# Side-chain changes in a minibinder against a Rothia metallo-endopeptidase

The starting design was a 63-residue, four-helix minibinder spread across an ImmA/IrrE family metallo-endopeptidase from Rothia. All structures and binding effects described here were computed, and only experiments could confirm them.

Target sequence: MPYDPYEHADQLGLHVIEGNPGKGNRGLWAGNGIIIIRPGLTCIQFRCTLAHEIVHAEYDPPIIPRHLSPKAEAKADRIAAERLIDRKEFSRLAEMYFDNPTQLAFELGVTPKLLETYIKHHTP

Starting binder: MVKDLSNEEKREFFKRYKENPGSPEGRELYEEQSAEMSPEDQKKLKELLQKAFPEIKKRKYGK

Binder helices 1 and 2 covered the patch around target Cys43, Ile44 and Phe106. Helix 3 lay against target Pro101, Leu115, Glu116 and Ile119, while helix 4 reached target Glu95, Phe98 and Asp99. Every mutation below was in the binder.

## Round 1: positions 7, 36, 52 and 56

Asn7→Pro, Glu36→Asp, Ala52→Lys and Ile56→Val were together predicted to be beneficial, and this variant became the current lead. Pro7 added a backbone hydrogen bond to target Tyr6, and binder Lys10 gained a salt bridge to target Glu18. Where alanine had touched target Thr123, Lys52 lay against target Ile119 and Lys120, hydrogen bonding to the latter's backbone. Asp36 kept the links to target Arg26 and Gln45, and Val56 gave up target Ala94. The new polar contacts may have helped, but no mutation was isolated.

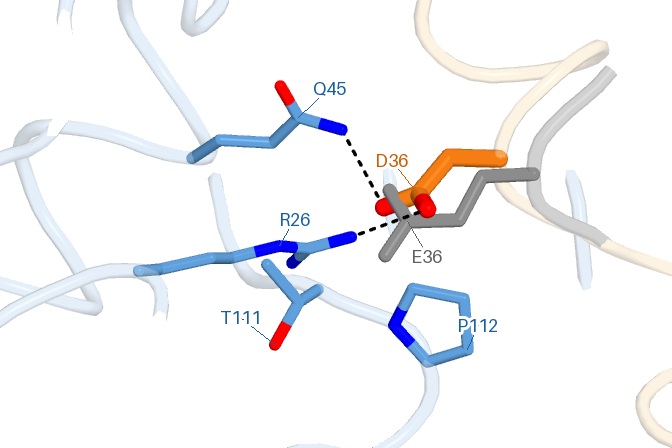
Glu36→Asp, with the old side chain gray, the new one orange, and target Arg26, Gln45, Thr111 and Pro112 blue. Here and below, any dashes link polar atoms that lie close in one sampled model; the text follows the consensus of the predictions, so the two can differ.

## Round 2: position 57

Lys57→Tyr alone was predicted to be beneficial and was carried forward. Both side chains rested on target Phe98, but an aromatic ring probably offered that phenylalanine a broader, more rigid partner than flexible lysine did.

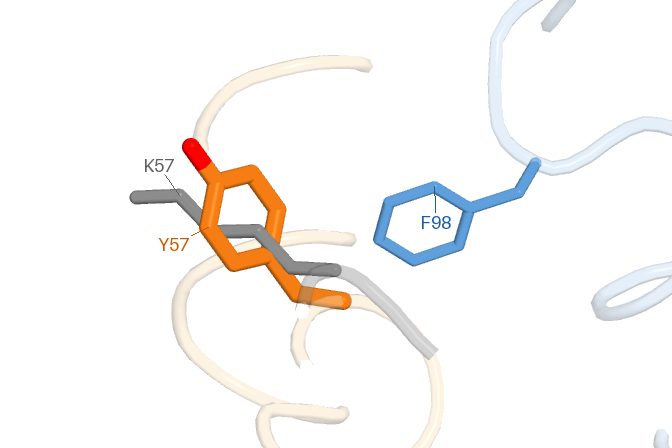
Lys57→Tyr beside target Phe98.

## Round 3: positions 48, 52 and 61

Leu48→Lys, Lys52→Val and Tyr61→Asn were predicted to be strongly deleterious, so the current lead stayed. Lys48 formed a salt bridge with target Glu116 but lost leucine's packing there and on target Lys120. Val52 touched only target Thr123, and Asn61 did not keep the hydrogen bond to target Asp99. The new charge pair apparently could not offset these losses.

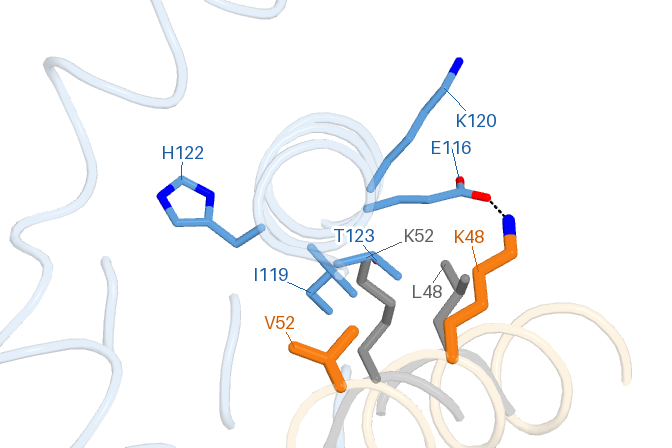
Lys52→Val and Leu48→Lys near target Glu116, Ile119, Lys120 and Thr123.

## Round 4: positions 14, 18 and 59

The combination of Phe14→Arg, Lys18→Asn and Arg59→Lys was predicted to be deleterious and was dropped. Arg14 exchanged the ring's packing against target Arg47 and Gly109 for a hydrogen bond to the backbone of target Phe106. The shorter Asn18 lost the bond to the backbone of target Glu107. Since Lys59 preserved the salt bridge to target Glu95, the helix 1 changes seemed the likelier cause.

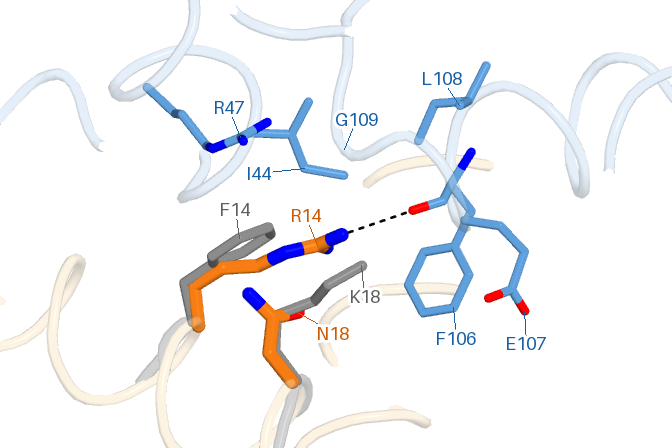
Phe14→Arg and Lys18→Asn with target Arg47, Phe106, Glu107 and Gly109.

## Round 5: positions 13, 42 and 56

For Phe13→Val, Gln42→Glu and Val56→Met, the predicted effect was deleterious, and none was kept. Val13 still touched target Cys43, Glu42 settled against target Pro101, and Met56 added target Ala94, so the local contacts did not explain the result. Elsewhere, binder Leu48 and Gln50 lost their hold on target Glu116 and Phe98, respectively.

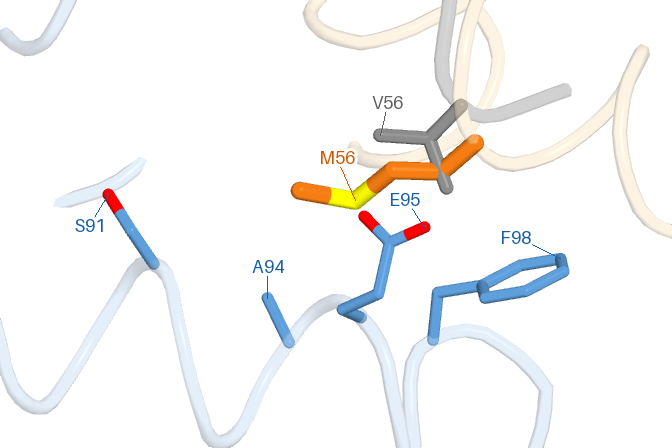
Val56→Met among target Ala94, Glu95 and Phe98.

## Round 6: position 42

Gln42→Trp was predicted to be strongly deleterious and was set aside. Glutamine had only grazed target Pro101 and Thr102, whereas tryptophan leaned on the first and hydrogen bonded to the second. However, binder Glu32 lost target Thr42, and binder Gln33 lost its packing and hydrogen bond with target Ala105. Helix 2 may have been seated less well in this model.

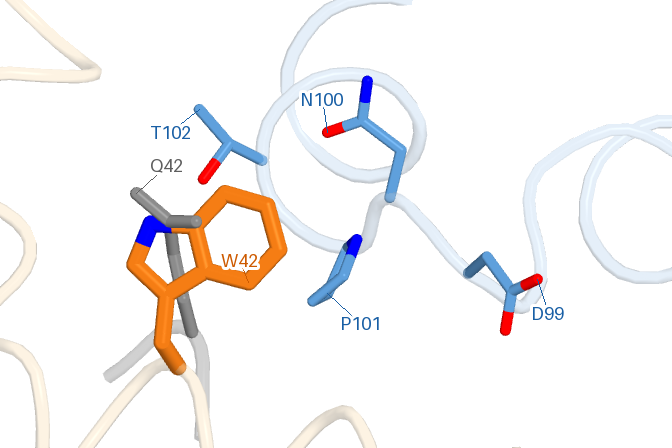
Gln42→Trp next to target Pro101 and Thr102.

## Round 7: position 45

Leu45→Phe, a single mutation, was predicted to be strongly deleterious, leaving the current lead unchanged. The ring kept leucine's contacts with target Pro101, Pro112, Leu115 and Glu116 and added target Ile119. Nearby, binder Asp41 and Lys44 lost packing against the target. One reading is that the site was already well filled, and extra bulk displaced the neighbours.

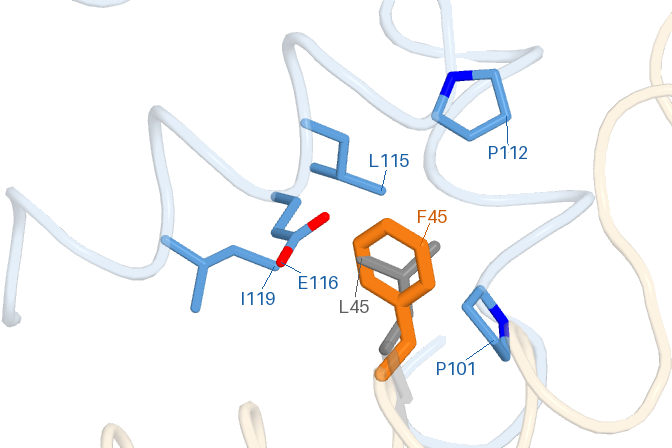
Leu45→Phe among target Pro101, Pro112, Leu115, Glu116 and Ile119.

## Round 8: positions 10, 33, 45 and 49

Lys10→Ser, Gln33→Met, Leu45→Phe and Leu49→Val were also predicted to be strongly deleterious and were discarded. Ser10 lost the salt bridge to target Glu18. Met33 packed more widely but lacked the amide that had suited the backbone of target Ala105 and Val110, and those hydrogen bonds disappeared. Val49 no longer reached target Leu104 or Ile119. Because Phe45 had fared badly alone, the cost of the others remained uncertain.

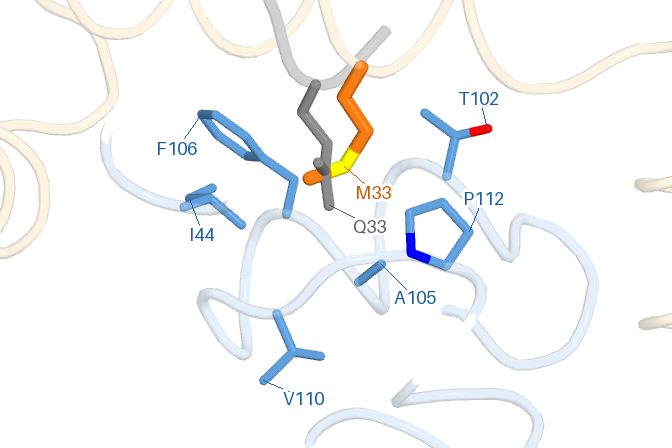
Gln33→Met with target Ile44, Ala105, Phe106 and Val110.

## Round 9: position 17

Tyr17→Val was predicted to be beneficial and joined the current lead. Valine kept the contact with target Phe106, while binder Leu29 regained target Ile44, binder Val2 reached target Thr42, and binder Lys52 bonded to the backbone of target His122. The smaller side chain may have let the surrounding residues settle closer.

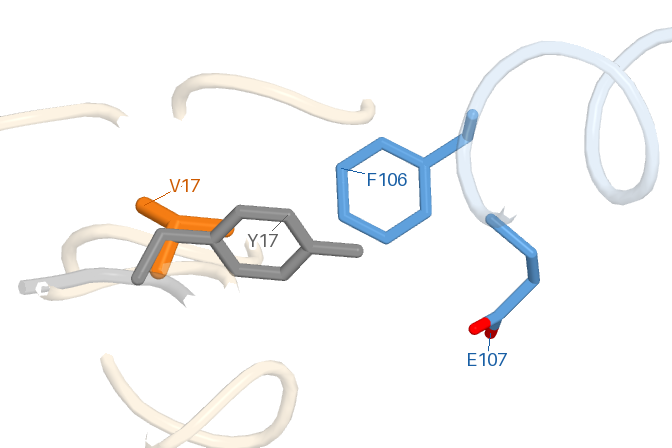
Tyr17→Val beside target Phe106 and Glu107.

## Round 10: positions 30, 48 and 50

Taken together, Tyr30→Ile, Leu48→Met and Gln50→Tyr were predicted to be strongly deleterious and went no further. Ile30 lost target Thr102, and Tyr50 made no lasting contact where glutamine had touched target Phe98. Met48 added target Ile119, but binder Lys52 lost its hydrogen bond to target Lys120. Thinner coverage at several sites plausibly outweighed the gain.

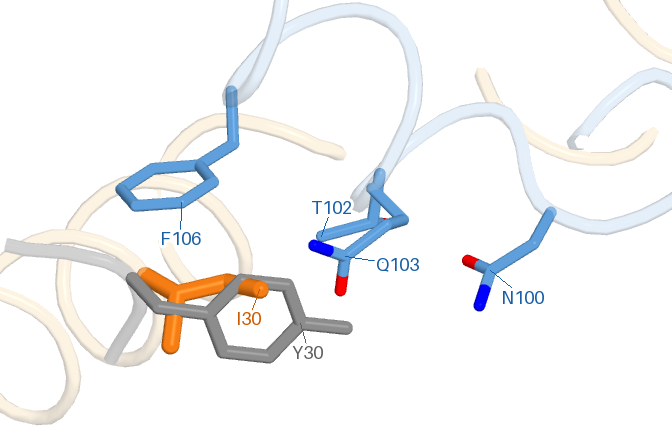
Tyr30→Ile with target Thr102, Gln103 and Phe106.

## Round 11: position 53

Phe53→Tyr was predicted to be roughly neutral, so the current lead kept phenylalanine. Tyrosine stayed on target Phe90, added target Ile119 and Pro124, and hydrogen bonded to the backbone of target His122. Binder Lys52 lost its own bond to that residue, so the changes may have cancelled out.

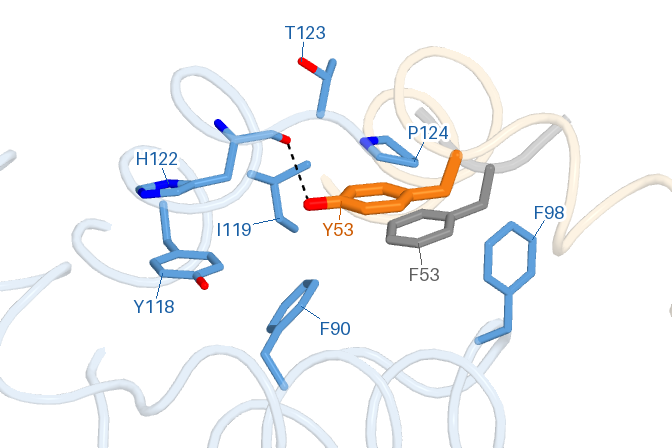
Phe53→Tyr among target Phe90, Ile119, His122 and Pro124.

## Round 12: positions 29, 30 and 56

With Leu29→Tyr, Tyr30→His and Val56→Ser, the prediction was strongly deleterious, and the set was rejected. The new side chains hydrogen bonded to target Phe106 (through its backbone), Gln103 and Glu95, respectively. Yet His30 lost packing on target Thr102, and binder Val17 came off target Phe106. Polar groups must shed water to enter an interface, so the new bonds may have been poor compensation for lost nonpolar contact.

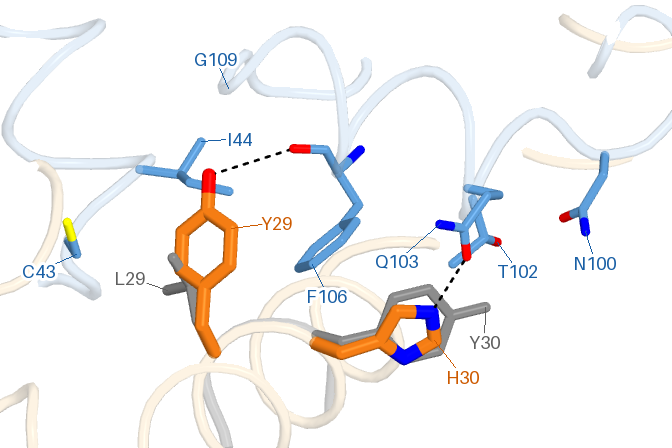
Leu29→Tyr and Tyr30→His near target Ile44, Thr102, Gln103 and Phe106.

## Round 13: position 42

Gln42→Trp, tried on the current lead carrying Val17, was predicted to be about neutral and was not adopted. Tryptophan again lay on target Pro101, now without the hydrogen bond to target Thr102. Binder Lys46 gained a salt bridge to target Asp99, while binder Asp41 approached the like charge of target Glu116. The round 6 losses at binder Glu32 and Gln33 did not recur, which suggested that the effect depended on the surrounding design.

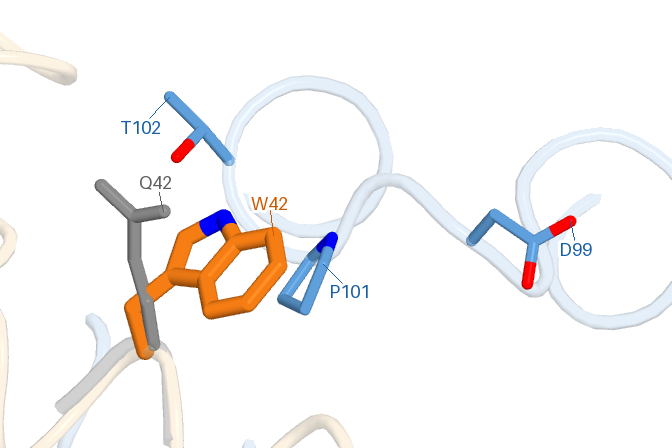
Gln42→Trp with target Asp99, Pro101 and Thr102.

## Round 14: positions 3, 34 and 36

Lys3→Glu, Ser34→Lys and Asp36→Glu were predicted to be deleterious as a group, and the current lead stood. Glu3 lost target Thr42, Lys34 made firmer contact with target Thr102, and Glu36 kept aspartate's partners. Binder Val2 and Lys10 also lost links to target Cys43 and Leu41, respectively, hinting at a loosened binder N-terminus.

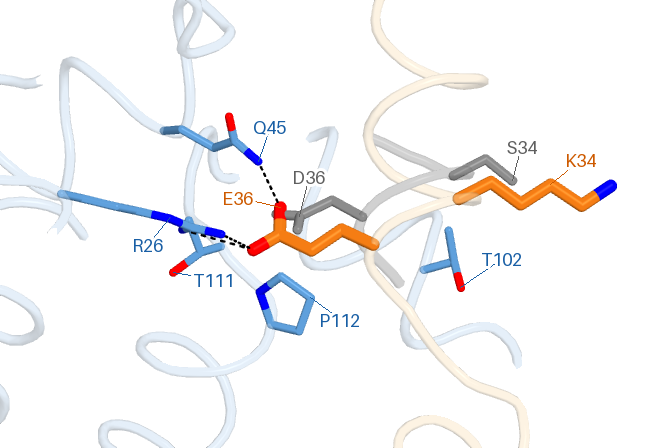
Asp36→Glu and Ser34→Lys with target Arg26, Gln45, Thr102 and Pro112.

## Round 15: positions 14, 29, 41 and 57

Phe14→Tyr, Leu29→Phe, Asp41→Leu and Tyr57→Phe had a strongly deleterious predicted effect and were not retained. All kept their partners, and Phe29 added target Cys43, so their own contacts explained little. Binder Val17 and Gln33 lost packing on target Phe106 and Ala105, respectively, perhaps because the larger residues at 14 and 29 crowded that patch.

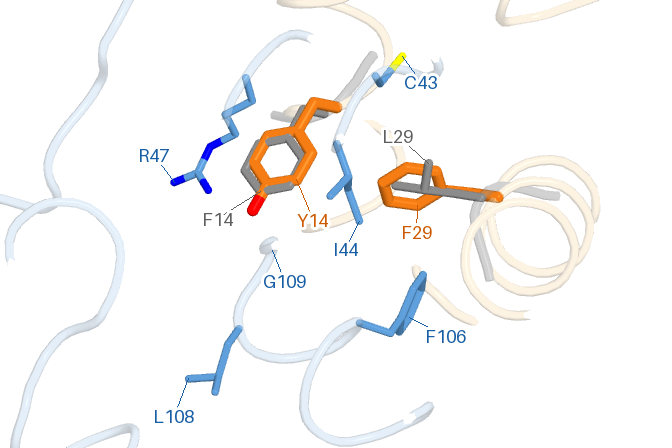
Phe14→Tyr and Leu29→Phe around target Cys43, Ile44, Arg47 and Phe106.

## Round 16: positions 2, 34 and 53

Val2→Asn, Ser34→Lys and Phe53→Tyr were predicted to be beneficial and were all kept. Asn2 added a hydrogen bond to the backbone of target Cys43, Lys34 rested on target Thr102, and Tyr53 touched target Phe90 and Pro124. Binder Pro7, Lys10 and Lys52 each gave up hydrogen bonding to a target partner. Tyr53 had been neutral alone and Lys34 had appeared in a deleterious set, making Asn2 a plausible contributor, though it was never isolated.

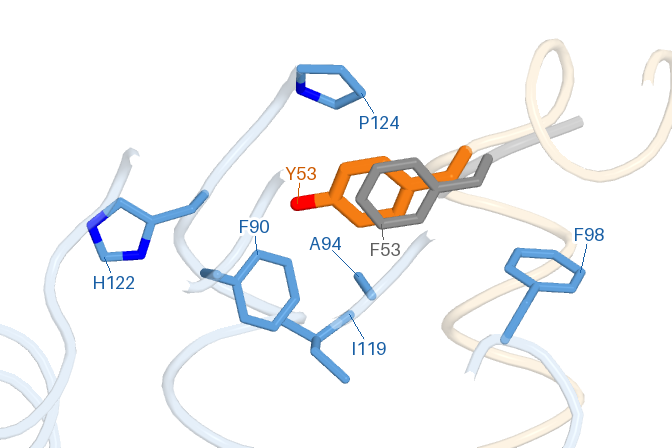
Phe53→Tyr near target Phe90, His122 and Pro124.

## The final design

The round 16 variant was the best of the series and was predicted to be far better than the start. It carried Val2→Asn, Asn7→Pro, Tyr17→Val, Ser34→Lys, Glu36→Asp, Ala52→Lys, Phe53→Tyr, Ile56→Val and Lys57→Tyr.

Final binder: MNKDLSPEEKREFFKRVKENPGSPEGRELYEEQKADMSPEDQKKLKELLQKKYPEVYKRKYGK

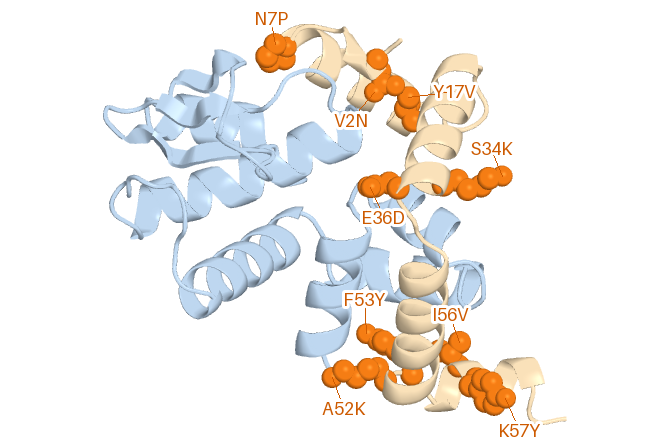
The final complex, with the target pale blue, the binder pale orange, and side chains that differ from the start as orange spheres.

## What this target wants from a binder

Around target Cys43, Ile44 and Phe106, the predictions favored closely fitted packing from binder Phe14, Val17, Leu29 and Tyr30, with binder Gln33 bonding to the target backbone. On helix 3, the best design used Leu45 against target Pro101 and Leu115, and Leu49 against target Leu104 and Ile119. Single mutations gave the clearest preferences: compact valine over tyrosine at binder position 17, leucine over phenylalanine at 45, and tyrosine over lysine at 57, facing target Phe98.

Polar contacts surrounded these patches. Binder Lys10, Arg11, Lys44 and Arg59 met acidic target residues, binder Asp36 paired with target Arg26, and binder Asn2, Lys18, Lys52 and Tyr61 supplied hydrogen bonds, although none was tested alone.

The predictions argued against extra bulk at binder position 45 and, less certainly, against rings at 29, charge at 14 or 48, and shorter side chains at 30, 49 or 61. Above all, they favored keeping the existing fit intact, since a new contact often came with losses elsewhere.